The target was a nuclear transport factor 2 family protein from an uncultured Aquimarina sp.

Target sequence: MLTKETIENFISSVEKEPHDKVIEKFYADDASIQENQNKPRVGKENLIKNEQGMLSKASSVNSKCIRPFFQIENKVIIKWKFRFEWKDNTVTEIEELAYQEWEGNKIKREQFFYDPKQFIPKKRIE

Starting minibinder: ERKRMTRADHIALLQRLAEAPDQDDFARILIEAIERYPDITLEEIEAFLEAGYDADEVERYLRR

Folding the sequences together gives this model.
Amino acid sequence: MLTKETIENFISSVEKEPHDKVIEKFYADDASIQENQNKPRVGKENLIKNEQGMLSKASSVNSKCIRPFFQIENKVIIKWKFRFEWKDNTVTEIEELAYQEWEGNKIKREQFFYDPKQFIPKKRIE
Amino acid sequence: ERKRMTRADHIALLQRLAEAPDQDDFARILIEAIERYPDITLEEIEAFLEAGYDADEVERYLRR
């Protein structure tokens, strides 16, 4: 049974660790991630490579869970706020909602919902 | 066959979410909506979240 402690450990990891390492620790080998209604990306190795590609362009990533999260059995909903500072001195701030289906202590399926216009980079304000 | 959320479905779900007696019932209704309507958008989900976090709901949490 998926516990709140496991979910809290996952949230802490997203907030504190590089996201490719979070995928390695918490996602099933055949896990899928779907962005809005797009075709899902499938397979933990593919998910890690996709995340590493994005991280290579960033100078920093700030991740924050917007509480509360919701859970019924193995299904979880988490709202996130992310701030990406890119190496080209632009910034992306996004809010998105994650719907997750867990299998044991690993995420099997995840879908993110967000407004794609948030990904338009803006100049960093210092 | 894909289901599309009608206006009547949307209103009924908003009413159920606003009337949910606790966080578990709210979560169950929200998850049911996401699973039942695979074409659901962020805008539709945000409206559901707003139904659960209105001023009366915040005030009830503060009184506990």

All structures and binding effects here are computed predictions, and none should be taken as an experimental finding.

In round 1, the predicted verdict on L42Y was improved binding. The binder's L42, on helix 3, had rested against the target's F113, Y114 and D115, and the tyrosine kept the same neighbours. A broad aromatic ring probably covered this partly aromatic patch more fully than leucine could. The variant became the incumbent, the design to build on and compare against.

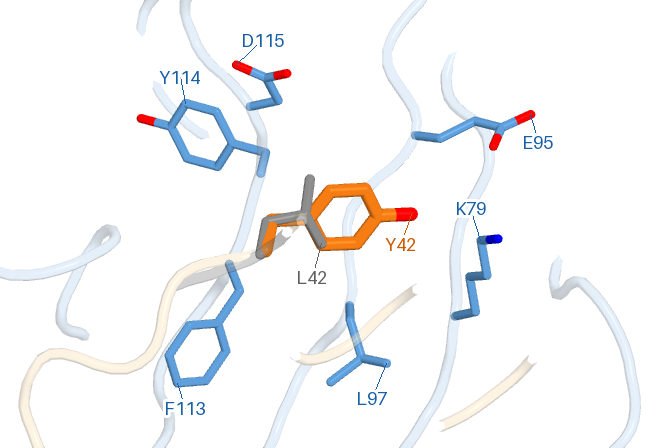
L42Y near the target's F113, Y114 and D115, with the old side chain in gray, the new one in orange and target residues in blue. Here and below, any dashes link polar atoms that lie close in one sampled model; the text goes by what most predictions agree on, which may be fewer bonds.

With D24S/L30E/E35S/Y42W applied in round 2, binding was predicted to be greatly reduced. The variant could not be placed reliably on the target, so its new contacts were unknown. On helix 2, L30E put a charge where leucine had met the target's I77, while E35S removed the carboxylate that had formed a salt bridge with the target's K75 and a hydrogen bond with its Y99. Either could have been costly, as could the bulkier ring at binder position 42, but their effects could not be separated. The incumbent stayed.

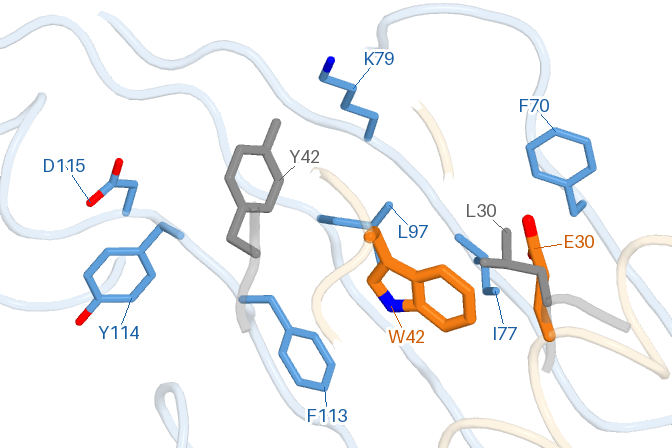
Y42W and L30E, with the variant laid onto the earlier design's pose, near the target's I77, F113 and Y114.

The predicted effect of R28Q/I34M/Y42L/E46L in round 3 was much weaker binding. Again, no dependable binding mode emerged. The set undid the round 1 tyrosine and removed the salt bridge from the binder's E46 to the target's K79. It also altered helix 2 residues that had leaned on the target's I72, Y99 and F113. With so much disturbed, no single culprit could be named, and the variant was dropped.

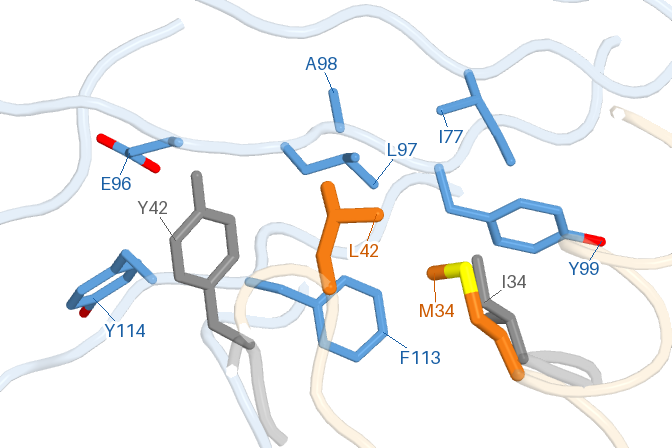
Y42L and I34M, with the variant laid onto the earlier design's pose, near the target's L97, Y99, F113 and Y114.

With D24E/F26I/R28L/Y53G in round 4, the binder was expected to bind less tightly. Its E24 reached the target's I72 better than aspartate had, and its I26 still met the target's F70. However, leucine at 28 only grazed I72, where arginine had made solid contact, and glycine at 53 lost a light touch on the target's P68 and F70. Thinner coverage of these nonpolar residues may have mattered, and glycine could also have loosened helix 3. Nothing was kept.

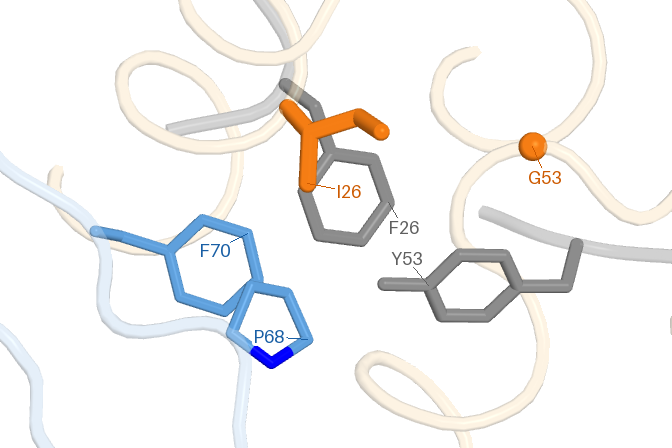
Y53G and F26I beside the target's P68 and F70.

Once A27S was introduced in round 5, the modelled interaction persisted essentially unaltered. Like alanine, serine sat on helix 2 against the target's F70 and I72, suggesting that this spot could accommodate a small hydroxyl. Elsewhere, the binder's L49 picked up F70 while its I31 slipped off the target's Y99. The incumbent kept its alanine.

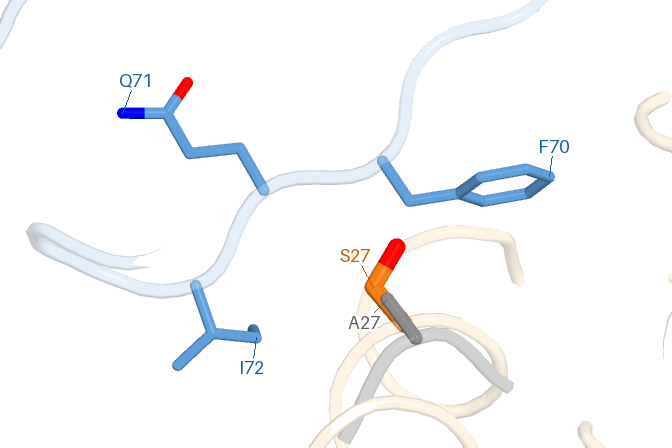
A27S beside the target's F70, Q71 and I72.

In round 6, the computed verdict on I31S/Y53K was roughly unchanged binding. The binder's I31 had stretched from helix 2 across the target's I72, K75, I77 and Y99. Serine retained only Y99 but hydrogen bonded to it, which may have offset the lost nonpolar contact. Lysine at 53 found no stable partner, though the tyrosine had been only a marginal contact, and the binder's Y42 gained the target's E96. The pair was not adopted.

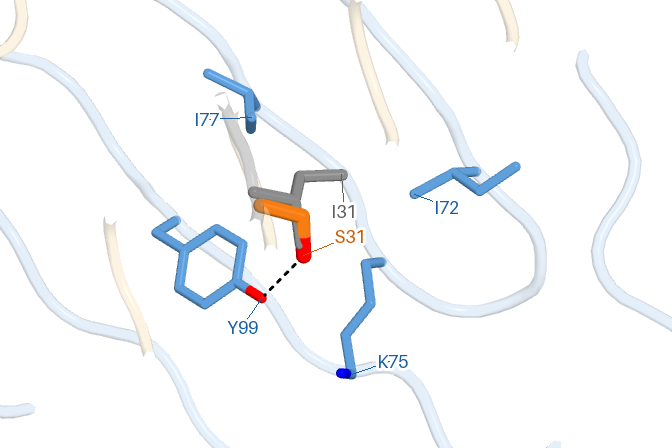
I31S among the target's I72, K75, I77 and Y99.

With I40N applied in round 7, binding was predicted to be reduced. This binder residue, in the loop between helices 2 and 3, kept its backbone hydrogen bond to the target's Q37, but asparagine lost the contact isoleucine had made with the target's F113. Uncovering that ring was the likeliest cost, since the accompanying shifts at binder positions 31 and 49 had also appeared in neutral round 5. Isoleucine stayed.

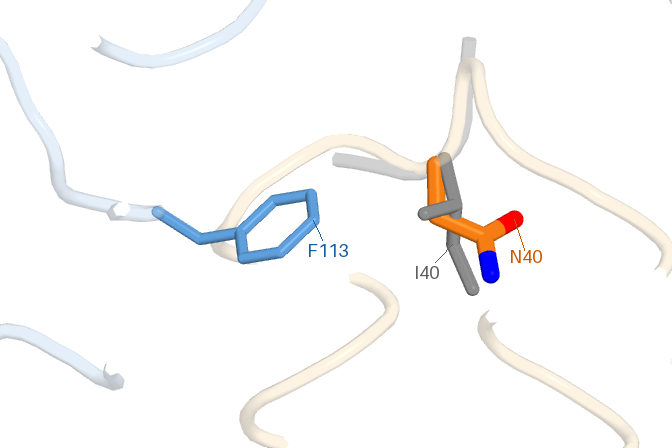
I40N next to the target's F113.

The computed effect of I34V/L49I in round 8 was stronger binding. On helix 2, the smaller valine still reached the target's Y99 and F113. On helix 3, isoleucine at 49 kept the target's L97 and added F70, bridging nonpolar side chains on different strands. The binder's Y42 also gained the target's E96, and its I31 traded Y99 for Q71. A closer fit of the helices against the sheet was a plausible explanation, though neither substitution was tested alone. Both entered the incumbent.

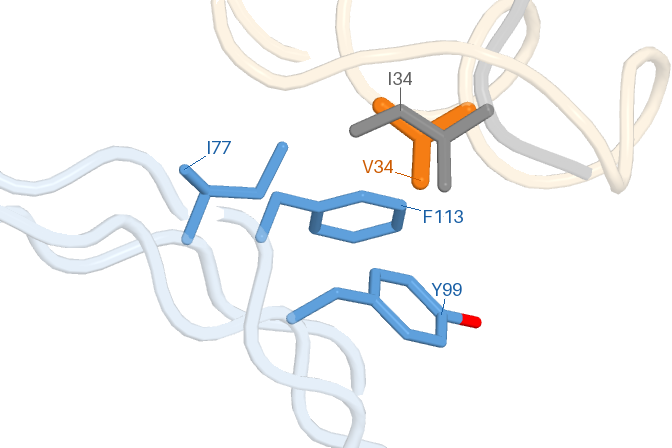
I34V near the target's I77, Y99 and F113.

With R28L/Y42L in round 9, the binder was expected to bind far less tightly. It no longer had a trustworthy docked position. In the incumbent, R28 had lain against the target's I72, and Y42 had covered the target's E96, L97, F113 and Y114. Round 1 suggested that going back to leucine at 42 would cost something. Yet each of these leucines had appeared in an earlier design that still docked, so the severity may have reflected the combination. The pair was discarded.

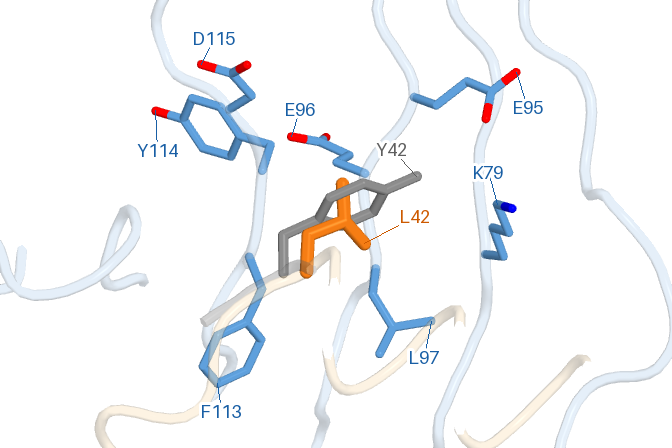
Y42L near the target's E96, L97, F113 and Y114.

Once F26M/E46N was introduced in round 10, the predicted interaction strengthened. Methionine on helix 2 kept the contact with the target's F70, and asparagine on helix 3 replaced the salt bridge to the target's K79 with a hydrogen bond. The binder's Y42 gained a hydrogen bond to the target's E95, its Q23 settled against P68, and its I31 went back from Q71 to Y99, while its L30 left I77. The binder's E46 had been close to E95 in an earlier model, so a neutral amide may have eased repulsion while still satisfying the lysine. The credit belonged to the pair, and both were carried forward.

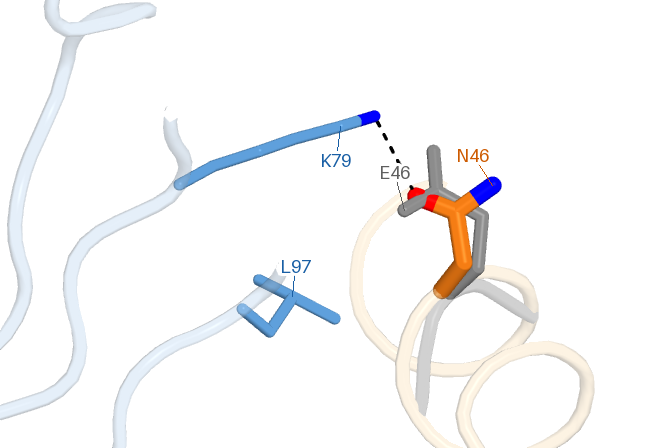
E46N near the target's K79 and L97.

In round 11, the predicted verdict on D24E was about the same binding. Aspartate and glutamate alike only brushed the target's I72, consistent with this helix 2 position lying at the rim of the interface. The binder's I31 lost the target's Y99 without evident penalty. The incumbent was retained.

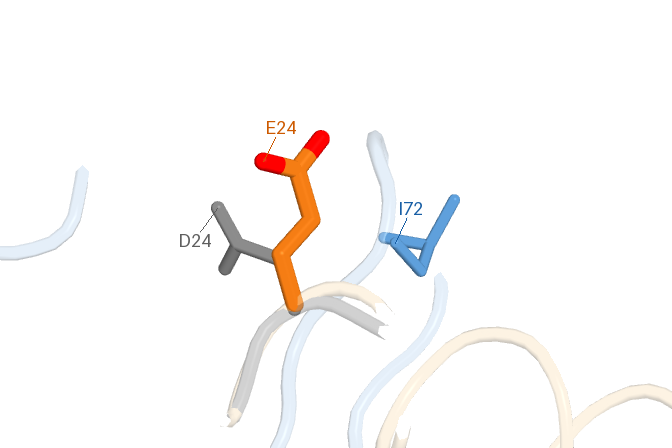
D24E beside the target's I72.

With R28A/I31V applied in round 12, modelled binding was reduced. Alanine at 28 hardly reached the target's I72, which arginine had probably covered with the hydrocarbon part of its side chain. Valine at 31 kept the target's I72, K75 and Y99 but fell short of I77. Shortening both helix 2 residues may have left this nonpolar patch underfilled, despite a new contact from the binder's A27 to the target's Q71. Neither was kept.

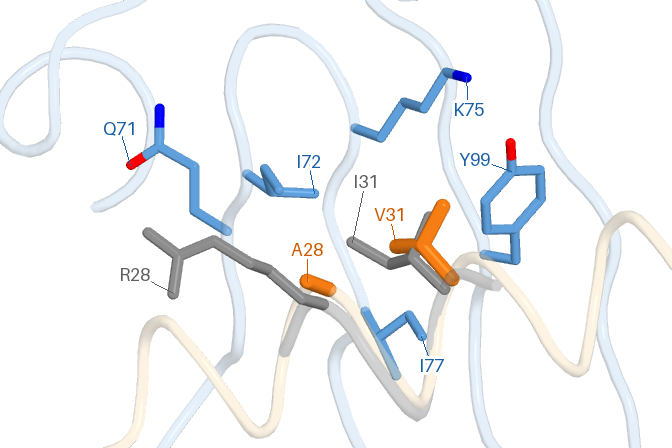
I31V and R28A near the target's I72, K75, I77 and Y99.

The predicted effect of I31T in round 13 was much weaker binding. Threonine touched the same target residues as isoleucine, namely I72, K75, I77 and Y99, and the binder's A27 again gained Q71, so the contacts did not explain the drop. One possibility was that threonine buried a hydroxyl without the hydrogen bond to Y99 that serine had found in round 6, albeit in a different background. Isoleucine remained.

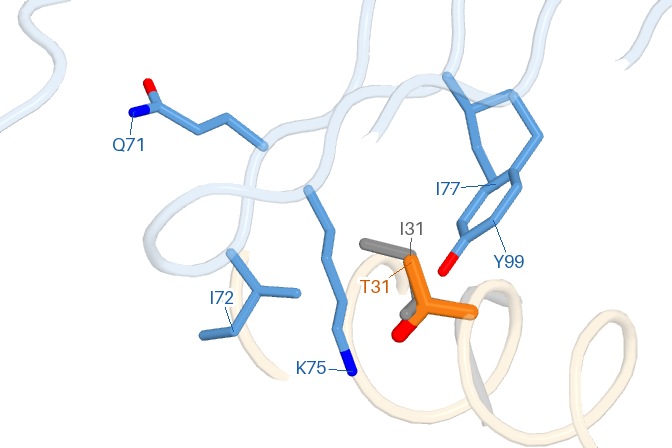
I31T among the target's I72, K75, I77 and Y99.

With A27R/I31D in round 14, the binder was expected to bind far less tightly. No credible arrangement of the complex was found. Arginine was a bulky replacement for an alanine tucked against the target's F70 and I72, and aspartate put a charge where isoleucine had met the target's I72 and I77. Crowding and the cost of burying charge were both reasonable suspects, and the incumbent stood.

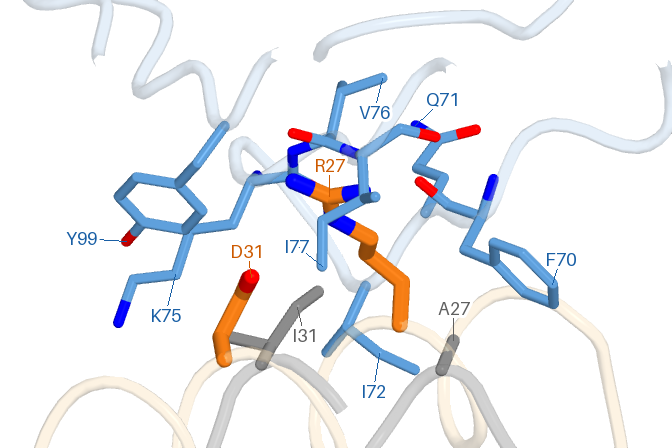
I31D and A27R, with the variant laid onto the earlier design's pose, near the target's F70, I72, K75 and I77.

Once L30F/I49V was introduced in round 15, the modelled interaction weakened sharply. Phenylalanine at 30 reached the target's I77 as well as F70, but valine at 49 lost F70 and held only L97. The binder's Q23 left the target's P68, its I31 left I77, and its Y42 lost the hydrogen bond to E95. The binder's E43 also came close to the like-charged target residue D115. Such scattered changes suggested that the larger ring and shorter branch had together shifted how the helices sat. The variant was rejected.

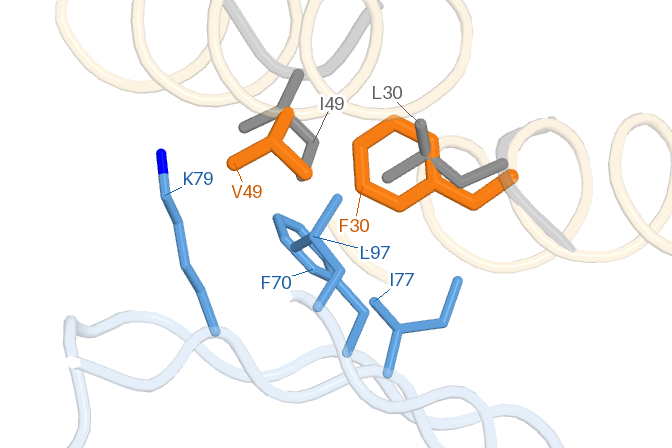
I49V and L30F near the target's F70, I77 and L97.

In round 16, the computed verdict on Q23L/R28M/D39Y/I45L was improved binding. On helix 2, leucine at 23 met the target's P68 and methionine at 28 met its I72, preserving those contacts with more nonpolar side chains. In the binder's loop, tyrosine at 39 lay against the target's Q37, which aspartate had only skimmed. Leucine at 45, on helix 3, kept the target's L97 and F113. Better burial around the edges could have explained the gain, but no individual contribution was isolated. All four joined the incumbent.

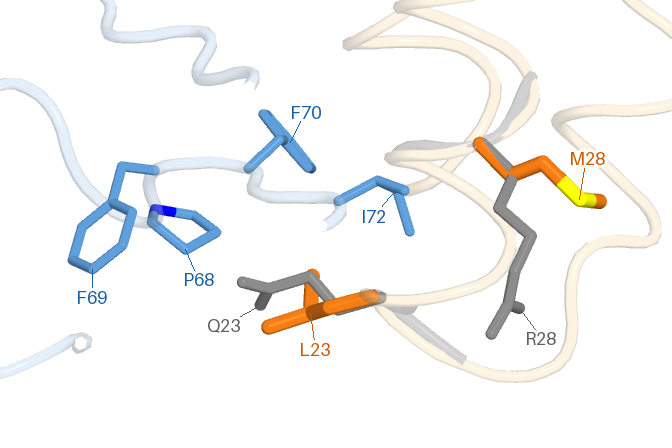
Q23L and R28M near the target's P68, F70 and I72.

With D24N applied in round 17, binding was predicted to be maintained. Asparagine, like aspartate, made only glancing contact with the target's Q71 and I72, so the charge at this binder position seemed to matter little. It was not adopted.

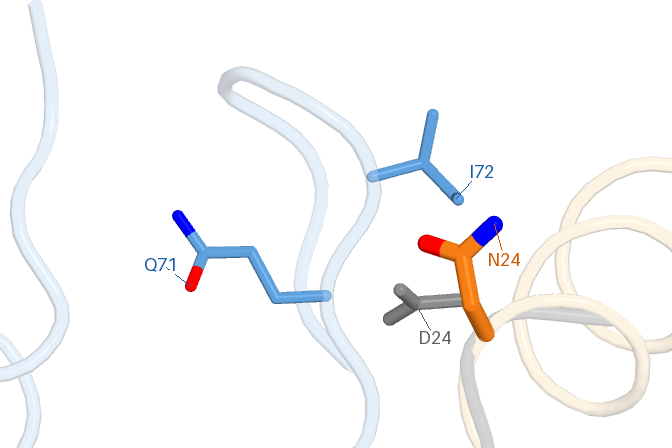
D24N beside the target's Q71 and I72.

The best design overall was therefore the round 16 variant, which carried Q23L/F26M/R28M/I34V/D39Y/L42Y/I45L/E46N/L49I. It had a confidently modelled interface and was predicted to bind far better than the starting design.

Final sequence: ERKRMTRADHIALLQRLAEAPDLDDMAMILIEAVERYPYITYEELNAFIEAGYDADEVERYLRR

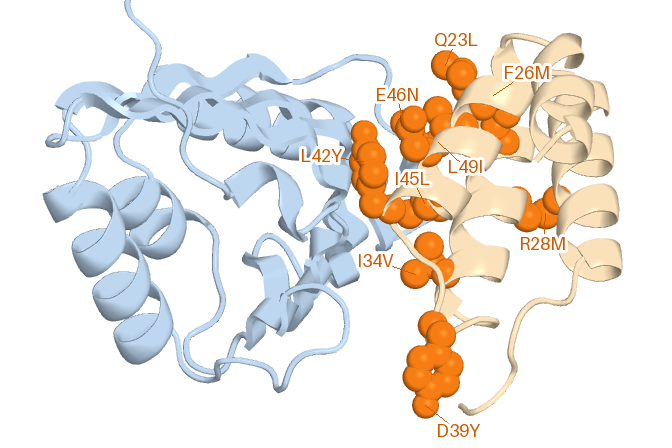
The whole final complex, with the target in pale blue, the binder in pale orange and side chains that differ from the start as orange spheres.

Taken together, the predictions favored two helices laying well-fitted nonpolar side chains across the target's sheet. On binder helix 2, that meant a small residue at 27, with M26 and L30, against the target's F70, a long side chain at 28 over I72, and isoleucine at 31 spanning I72, K75, I77 and Y99. The binder's V34, I40 and L45 gathered around the target's F113, while its I49 linked F70 to L97. The clearest predicted gain from a single substitution came from tyrosine at binder position 42, beside the target's F113 and Y114.

Around that core, the favored design had E35 paired with the target's K75 and Y99, a neutral N46 hydrogen bonding to K79, and L23 and Y39 covering P68 and Q37, though none was tested alone. Binder position 24 tolerated glutamate or asparagine, and 53 seemed to contribute little. The predictions argued directly against threonine at 31 and asparagine at 40. On evidence from combined substitutions only, they also discouraged charges at 27, 30 or 31, a bulky ring at 30, shorter side chains at 28 or 49, and replacing the tyrosine at 42.